# Minibinder edits against a histidine kinase domain protein

The target was a signal transduction histidine kinase dimerisation/phosphoacceptor domain-containing protein from Verrucomicrobiota.

Target sequence: MSKSRSPKIRLRLPTDTEALRTLRHDLRTPINPVLGYCELILEESGEAAPPALVAGIRELHAAGRQMLQLTNEVFSEQPSALRELSLPALRREFRVPAEVAARLCPELERQAIAAALPVAAQDLRRISIAAGRWLERVEEWMGEAEEAPKPKLQNPKKSQVPSSKTTRTPGAGAGS

Starting minibinder: QLSDQEFAEAAREASPPETEEAFLDYMFDYFDELAAALPGEDPEERRSRYTKVVLRLAREAFP

In silico complex, binder last:
């Protein structure tokens, strides 16, 4: 019973609106190939894809939608019940769709090869890499938020800002 | 109004990054900038369409 009163380590989000938008964009970017390659395989394979392969790719696409939903809900300015979870529980939630992709992609790749669909097989390899990258970015952020406060002096070198030109967010707030 | 071919041509003129990960990050930033400048289309449909253009380019650049 006393363990139920232990302090929960919870996700701490950037308070700066622009920093939060950049974080969301960076975390969403690897989801795009998960969703998009699934859609391309289905569109381009047509009836050549066996029904089991089609069903598996639809499952994989649903995992990609789950990745997007978790990212949007957790890394949002809006309140979310998911942010009330402890960090270990939140990590488990993010691992669910990533583990689906990790299990499905090798099996579906084999099916695509057996069906003589080499472009689909290569796309499934790309999906596997992208799903892993998504989880890696999420867990890296959560690990940094748990371990140590970041010194403010480390950020005067915005000139070291990475290759992505991350001052832009996806058009969620600006596009409409 | 930017066609898929015009978008792909502009993307090819940009110097591609060294890895597929960096290419996708660059292209989705570039696409978001261009898409914000293009009125008149359903934003989700436009995003889906241009995402597929970027992914086809990634197939070509990183076989």
């Amino acid at each position: 019973m006393s363990k139920s009163r232990s302090p929960k380590i919870r996700l701490r989000l950037p308070t700066d609106t622009e920093a939060l938008r950049t974080l969301r964009h960076d975390l969403r970017t690897p989801i795009n190939p998960v969703l998009g390659y699934c859609e391309l395989i289905l569109e381009e394979s047509g009836e050549a894809a066996p029904p089991a392969l089609v069903a598996g790719i639809r499952e994989l696409h649903a995992a990609g939608r789950q990745m997007l939903q978790l990212t949007n809900e957790v890394f949002s300015e809006q309140p979310s019940a998911l942010r009330e979870l402890s960090l270990p529980a939140l990590r488990r939630e993010f691992r669910v769709p990533a583990e689906v992709a990790a299990r499905l992609c090798p099996e579906l790749e084999r099916q695509a090869i057996a069906a003589a669909l080499p472009v689909a097989a290569q796309d499934l390899r790309r999906i596997s890499i992208a799903a892993g990258r998504w989880l890696e970015r999420v867990e890296e952020w959560m690990g940094e938020a748990e371990e140590a406060p970041k010194p403010k002096l480390q950020n005067p070198k915005k000139s070291q800002v990475p290759s992505s030109k991350t001052t832009r967010t996806p058009g969620a707030g600006a596009g409409s | 109004q930017l066609s898929d071919q015009e978008f792909a041509e502009a993307a090819r003129e940009a110097s591609p990054p060294e890895t597929e990960e960096a290419f996708l990050d660059y292209m989705f930033d570039y696409f978001d900038e261009l898409a914000a400048a293009l009125p008149g289309e359903d934003p989700e449909e436009r995003r889906s369409r241009y995402t597929k253009v970027v992914l086809r380019l990634a197939r070509e650049a990183f076989p």

All structures and outcomes here were computed rather than measured, so real binding may differ.

1. The starting design, as the first parent, received R59->L in helix 3 and F62->N in the C-terminal loop. Binder R59 had formed salt bridges with target E44 and D123, and F62 a backbone hydrogen bond with target R126. The mutant was a far poorer predicted binder and could not be placed reliably. Leucine cannot pair with acids, a plausible cause, although the two edits were not separated.

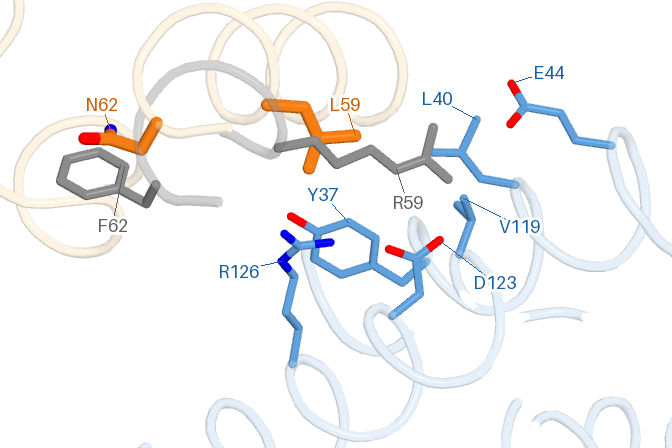
R59->L and F62->N near target E44, D123 and R126, with old side chains in gray, new ones in orange and target residues in blue. Dashes in these pictures mark polar contacts in a single prediction; the text counts only contacts that most of the models share.

2. E33->V changed a helix 2 residue with no lasting target contact, and R59->N replaced the partner of target E44 and D123. This gave a poorer predicted binder. Binder N59 hydrogen-bonded to target Y37 and R126, while binder K52 lost its salt bridge to target E39. The new hydrogen bonds probably did not make up for the missing charge pairs.

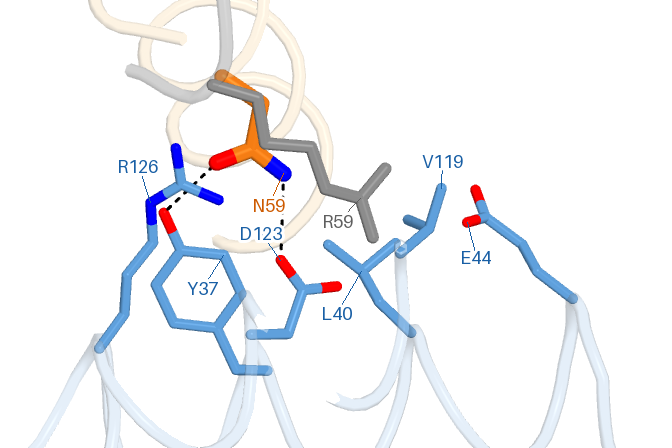
R59->N among target Y37, E44, D123 and R126.

3. Helix 3 took R47->H, L55->E and R59->L. Binder R47 had sat near the like charge of target R28, L55 had rested against target P33, G36, Y37 and L40, and R59 had bridged to the two acids. A far poorer predicted binder resulted, with no dependable placement. Putting a carboxylate on a largely nonpolar patch is costly, and likely compounded the loss of R59.

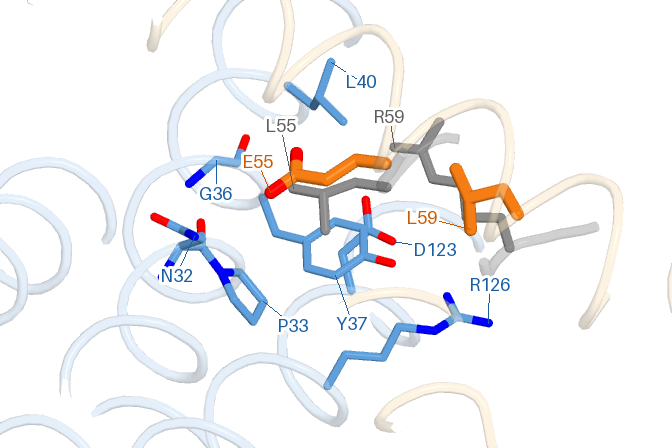
L55->E and R59->L superimposed on the parent complex, with target P33, G36, Y37, L40 and D123.

4. E20->F and F28->S in helix 2 came with S48->I in helix 3. Binder E20 had paired with target R126, F28 had lain against target T29 and N32, and S48 had grazed target E39. The mutant was a poorer predicted binder. Its F20 met target Y37 and R126 without a salt bridge, S28 only brushed the surface, and I48 added little. Lost charge pairing and lost aromatic packing may both have mattered.

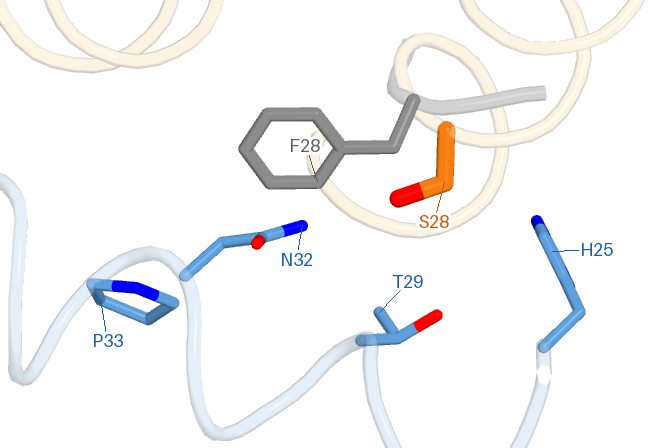
F28->S opposite target H25, T29, N32 and P33.

5. D25->N and Y26->R altered neighbours in helix 2, where D25 had formed a salt bridge with target R137 and Y26 had no regular partner. The mutant was about as good a predicted binder as the parent, which was retained. Binder N25 only skimmed target T29, and R26 found no partner either. The bridge from position 25 therefore seemed dispensable.

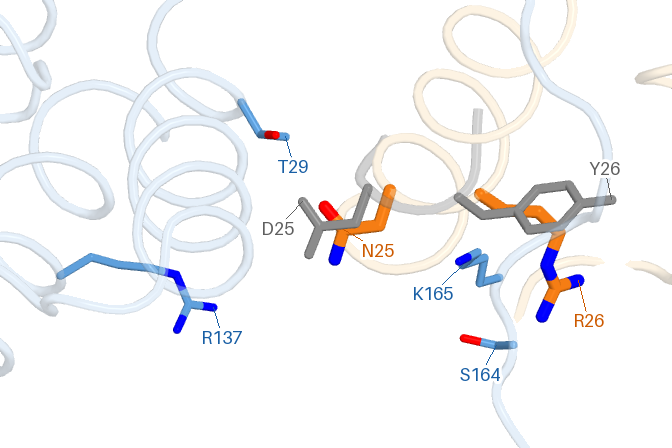
D25->N and Y26->R with target T29, R137, S164 and K165.

6. R56->K in helix 3 was combined with P63->H at the C-terminus. Binder R56 had leaned on target L40 and paired with target E44, while P63 lightly touched target Q122 and R126. Predicted binding was essentially unchanged, and neither edit was kept. Binder K56 lost the salt bridge but still covered target L40, and H63 stayed peripheral, suggesting that this charge pair could also be spared.

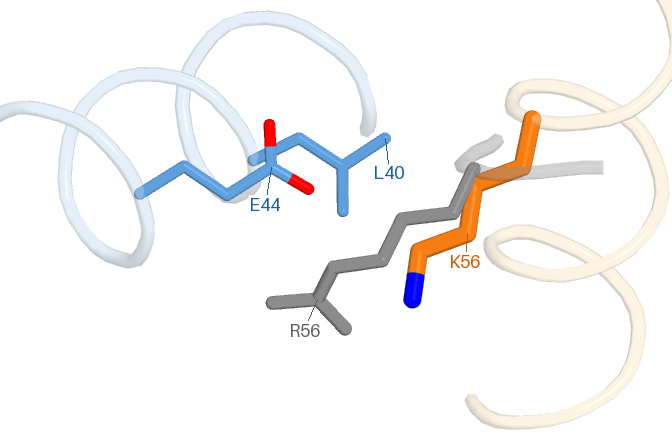
R56->K beside target L40 and E44.

7. R47->K and S48->R changed adjacent helix 3 residues, the first close to target R28 and the second just reaching target E39. The mutant was a better predicted binder and became the parent. Binder K47 made no persistent contact, R48 still only grazed target E39, and D29 lost a hydrogen bond to target H25. Less repulsion from target R28 or more attraction to E39 could have helped, but neither edit was tested alone.

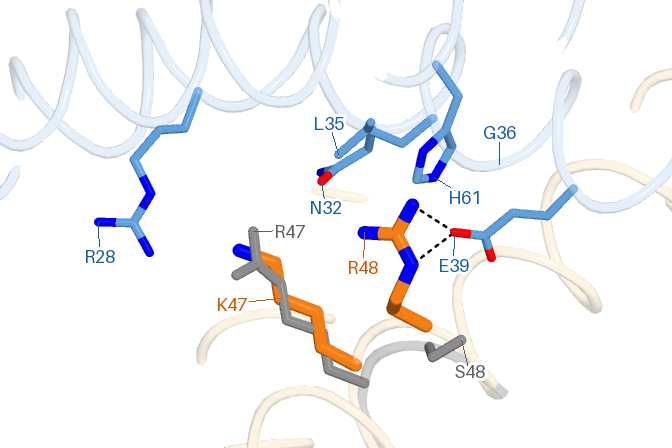
R47->K and S48->R near target R28, N32 and E39.

8. E20->W replaced the helix 2 partner of target R126, and R56->N a helix 3 residue that now touched target L40, E43 and E44. The outcome was a far poorer predicted binder, whose position on the target was uncertain. Charges were removed from both helices at once, and asparagine may be too short to cover target L40 as arginine and lysine had.

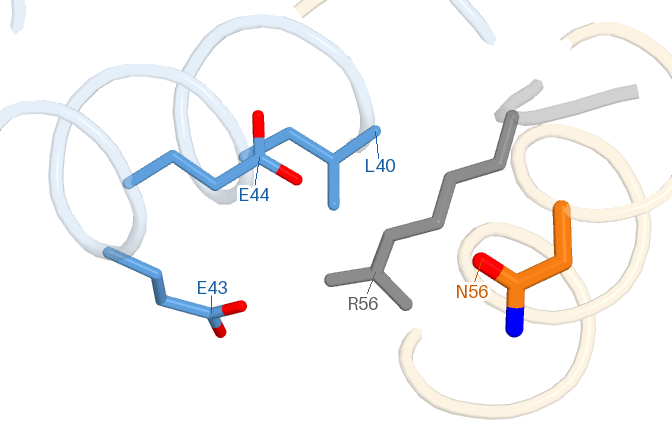
R56->N overlaid on the parent complex, beside target L40, E43 and E44.

9. This mutant carried F28->S, K47->F and L55->I. Binder F28 had contacted target T29 and N32, K47 had been free, and L55 had covered the patch around target G36. It was a far poorer predicted binder, and no trustworthy arrangement emerged. Shrinking the helix 2 aromatic while reshaping the helix 3 leucine probably disturbed packing on both helices.

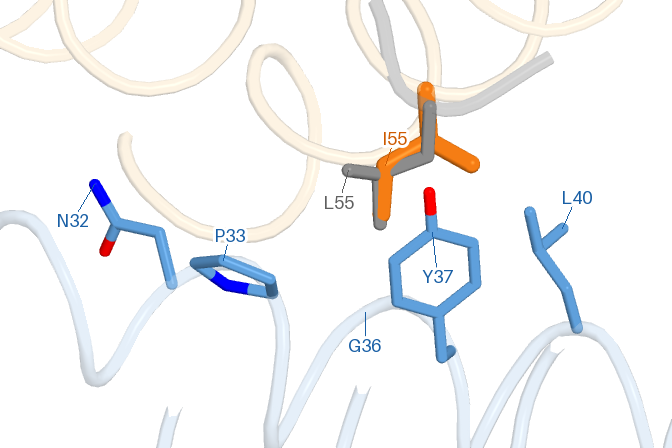
L55->I facing target P33, G36, Y37 and L40.

10. E20->D and D25->S shortened two helix 2 residues that had paired with target R126 and R137, respectively. The pair made a far poorer predicted binder. It was modelled in a different pose, with neither new residue engaging the target. Because mutant 5 had tolerated losing the charge at position 25, the shorter reach of D20 is a reasonable suspect, though unproven.

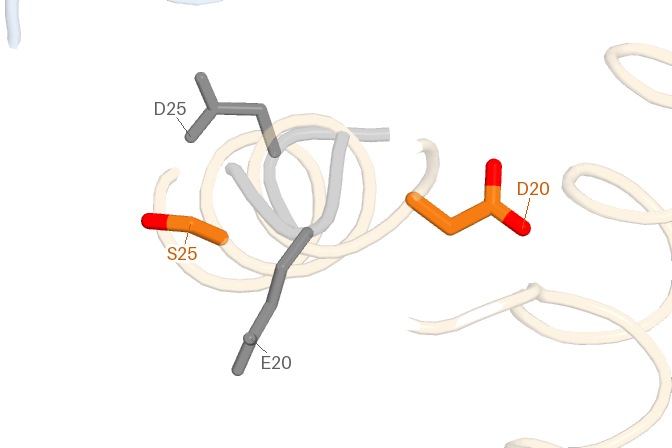
E20->D and D25->S, with parent and mutant superimposed.

11. S3->T near the N-terminus and A11->V in helix 1 changed residues that had no sustained contact with the target. A better predicted binder resulted, and both edits were carried forward. Neither new residue joined the interface. Elsewhere, binder D25 gained a bridge to target R133 and D29 gained hydrogen bonds to target H25 and T29, while binder T51 and K52 lost contacts. The contacts do not clearly explain the gain.

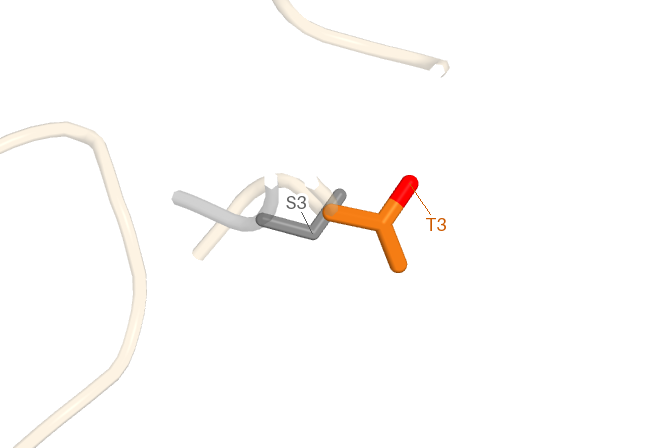
A close view of S3->T on the binder.

12. F31->M in helix 2 accompanied R46->F in helix 3. Binder F31 had rested on target N32, whereas R46 had no consistent partner. As a predicted binder the mutant was level with the parent, which stayed. Its M31 only brushed target N32, and F46 remained unengaged. Contacts regained by binder T51 and K52 may have offset the losses along helix 2.

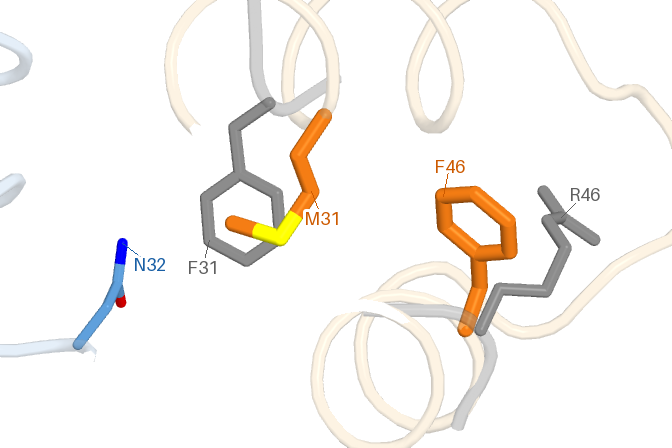
F31->M and R46->F in an overlay of parent and mutant, with target N32.

13. F31->M, at the residue lying on target N32, was next paired with D32->S, at a binder residue then lacking a stable contact. This mutant was a poorer predicted binder. The binder shifted, its M31 left the target, and S32 barely reached target H25. Since M31 had been tolerated in mutant 12, the serine or the combination was the likelier cause.

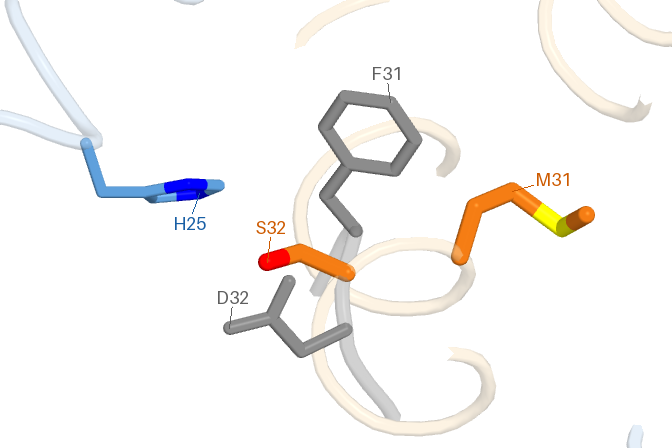
D32->S and F31->M with target H25, the two binders superimposed.

14. K52->R and A58->G both fell in helix 3. Binder K52 had touched target L40 and paired with E43, and A58 had lightly met target Y37 and R126. The edits yielded a poorer predicted binder. R52 preserved the lysine's contacts, but the binder moved and its F31 came off target N32. Glycine may have loosened the helix, which the contacts alone cannot show.

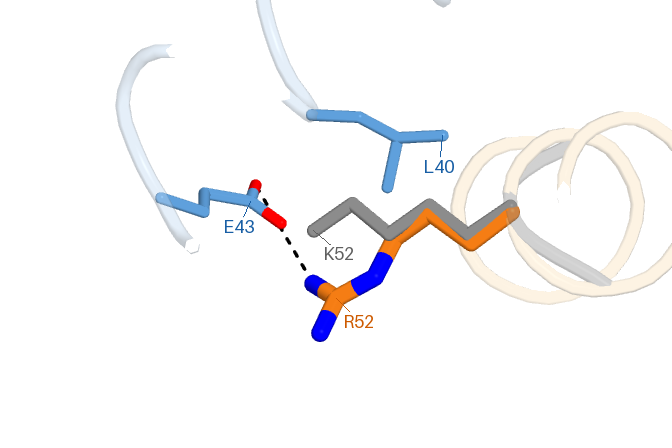
K52->R beside target L40 and E43, with parent and mutant overlaid.

15. L55->Y changed the binder residue over target P33, G36, Y37 and L40, and R59->D the one contacting target E44, V119 and D123. The mutant was a far poorer predicted binder. It adopted another pose, in which neither new side chain held the target. Tyrosine was probably too bulky for the leucine's site, and aspartate would be repelled by the target's acids.

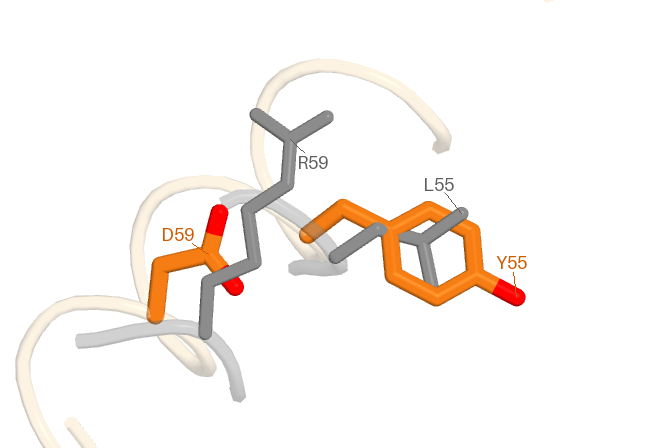
R59->D and L55->Y in an overlay of the two binders.

16. A58->K and R59->A lay toward the end of helix 3, where A58 had grazed target Y37 and R126 and R59 had held target E44 and D123. The result was a far poorer predicted binder that could not be positioned with confidence. Alanine cannot form the arginine's salt bridges, and a lysine near target R126 may have added repulsion.

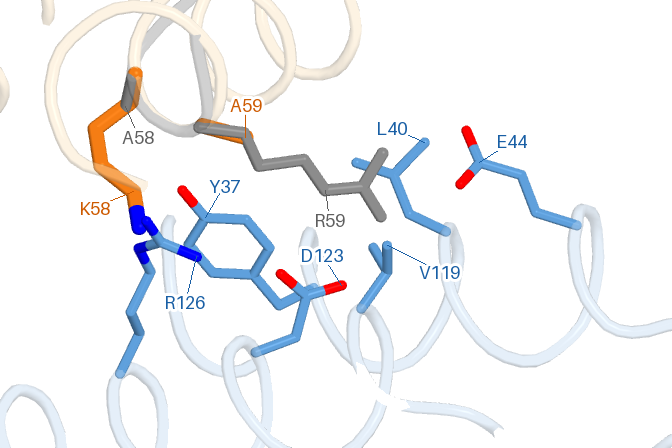
R59->A and A58->K superimposed on the parent complex, with target Y37, E44, D123 and R126.

17. L24->Y in helix 2 was joined by L55->I in helix 3. Binder L24 had skimmed target T29 and P33, while L55 had covered its nonpolar patch and made a backbone hydrogen bond to target Y37. This was a poorer predicted binder. In a shifted pose, binder Y24 met target P33 and hydrogen-bonded to Y37, but I55 lost both the P33 contact and the backbone bond. Isoleucine, branched nearer the backbone, may fit less well than leucine.

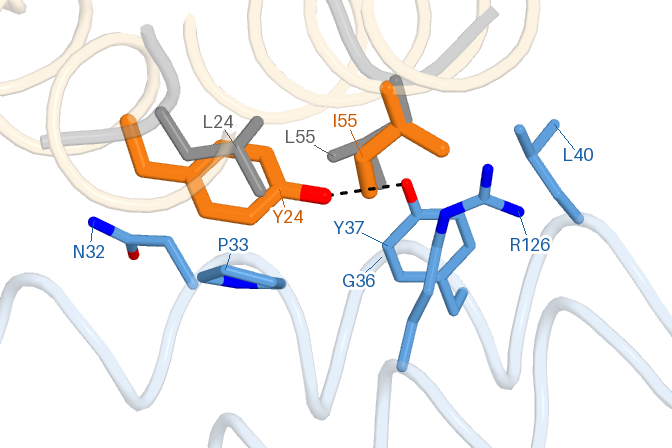
L55->I and L24->Y around target P33, G36, Y37 and L40.

18. T51->A and L55->A trimmed successive turns of helix 3. Binder T51 had made light contact with target N32 and G36, and L55 had spanned target P33, G36, Y37 and L40. A far poorer predicted binder emerged, with no reliable bound arrangement. Alanine probably left the leucine's patch uncovered, though the threonine edit may have contributed.

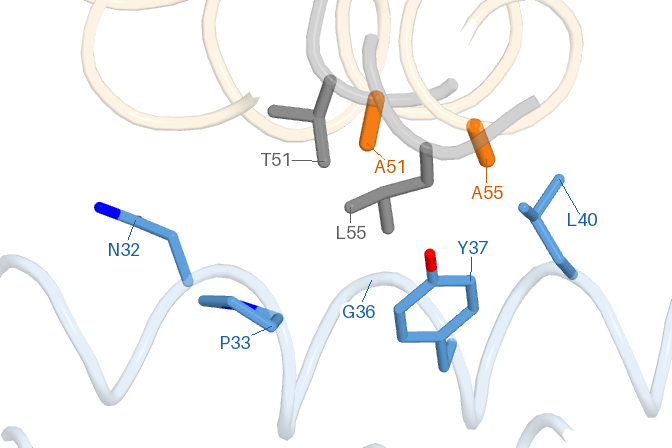
L55->A and T51->A overlaid on the parent complex, with target N32, P33, G36, Y37 and L40.

19. R12->Y in helix 1, P16->K in the following loop and K47->R in helix 3 changed residues without lasting target contacts. The mutant was a better predicted binder and replaced the parent. Binder Y12 and K16 stayed off the interface, and R47 again approached target R28. The pose shifted, adding hydrogen bonds from binder E20 to target Y37 and from binder D29 to target H25, plus a bridge from binder E21 to target R137, while some other helix 2 contacts lapsed. The distant edits may have repositioned helix 2, and the arginine's return cast doubt on relief of repulsion as the explanation for mutant 7.

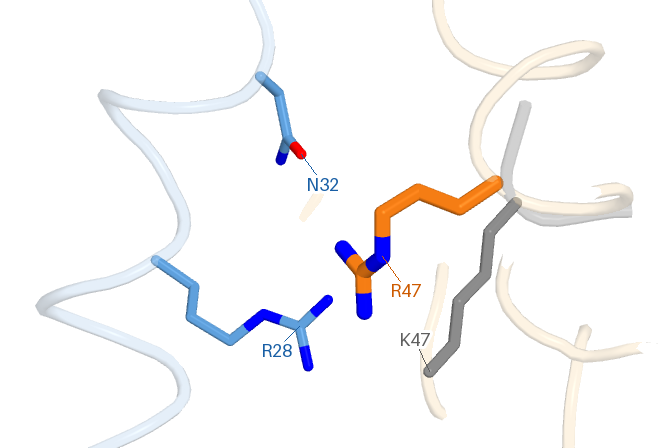
K47->R near target R28 and N32, with parent and mutant superimposed.

Mutant 19 was the best design overall and a far better predicted binder than the start, with a confidently modelled interface. It carried S3->T, A11->V, R12->Y, P16->K and S48->R, with position 47 back at arginine.

Final sequence: QLTDQEFAEAVYEASKPETEEAFLDYMFDYFDELAAALPGEDPEERRRRYTKVVLRLAREAFP

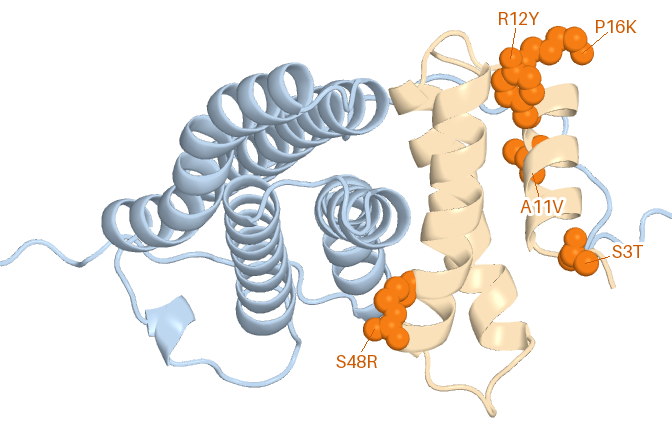
The whole final complex, with the target in pale blue, the binder in pale orange and side chains that differ from the start as orange spheres.

The predictions favored a nonpolar centre flanked by complementary charges. In the centre, they favored leucine at binder position 55, against target P33, G36 and Y37, and phenylalanine at 28, against target T29 and N32. Helix 3 supplied long, positive side chains, chiefly R59 for target E44 and D123, supported by R48, K52 and R56 along target E39, E43 and E44. Helix 2 supplied acids, with E20 reaching target R126 and E21 reaching target R133 and R137. The salt bridges from binder positions 25 and 56 appeared less important.

Every mutant that replaced binder E20, F28, L55 or R59 was a poorer predicted binder, although each also carried other edits. The predictions thus argued against changing the size, branching or polarity of L55, removing the charge of R59, shrinking F28, or shortening or neutralising E20. The predicted gains came from edits at the rim or away from the interface that left these residues in place.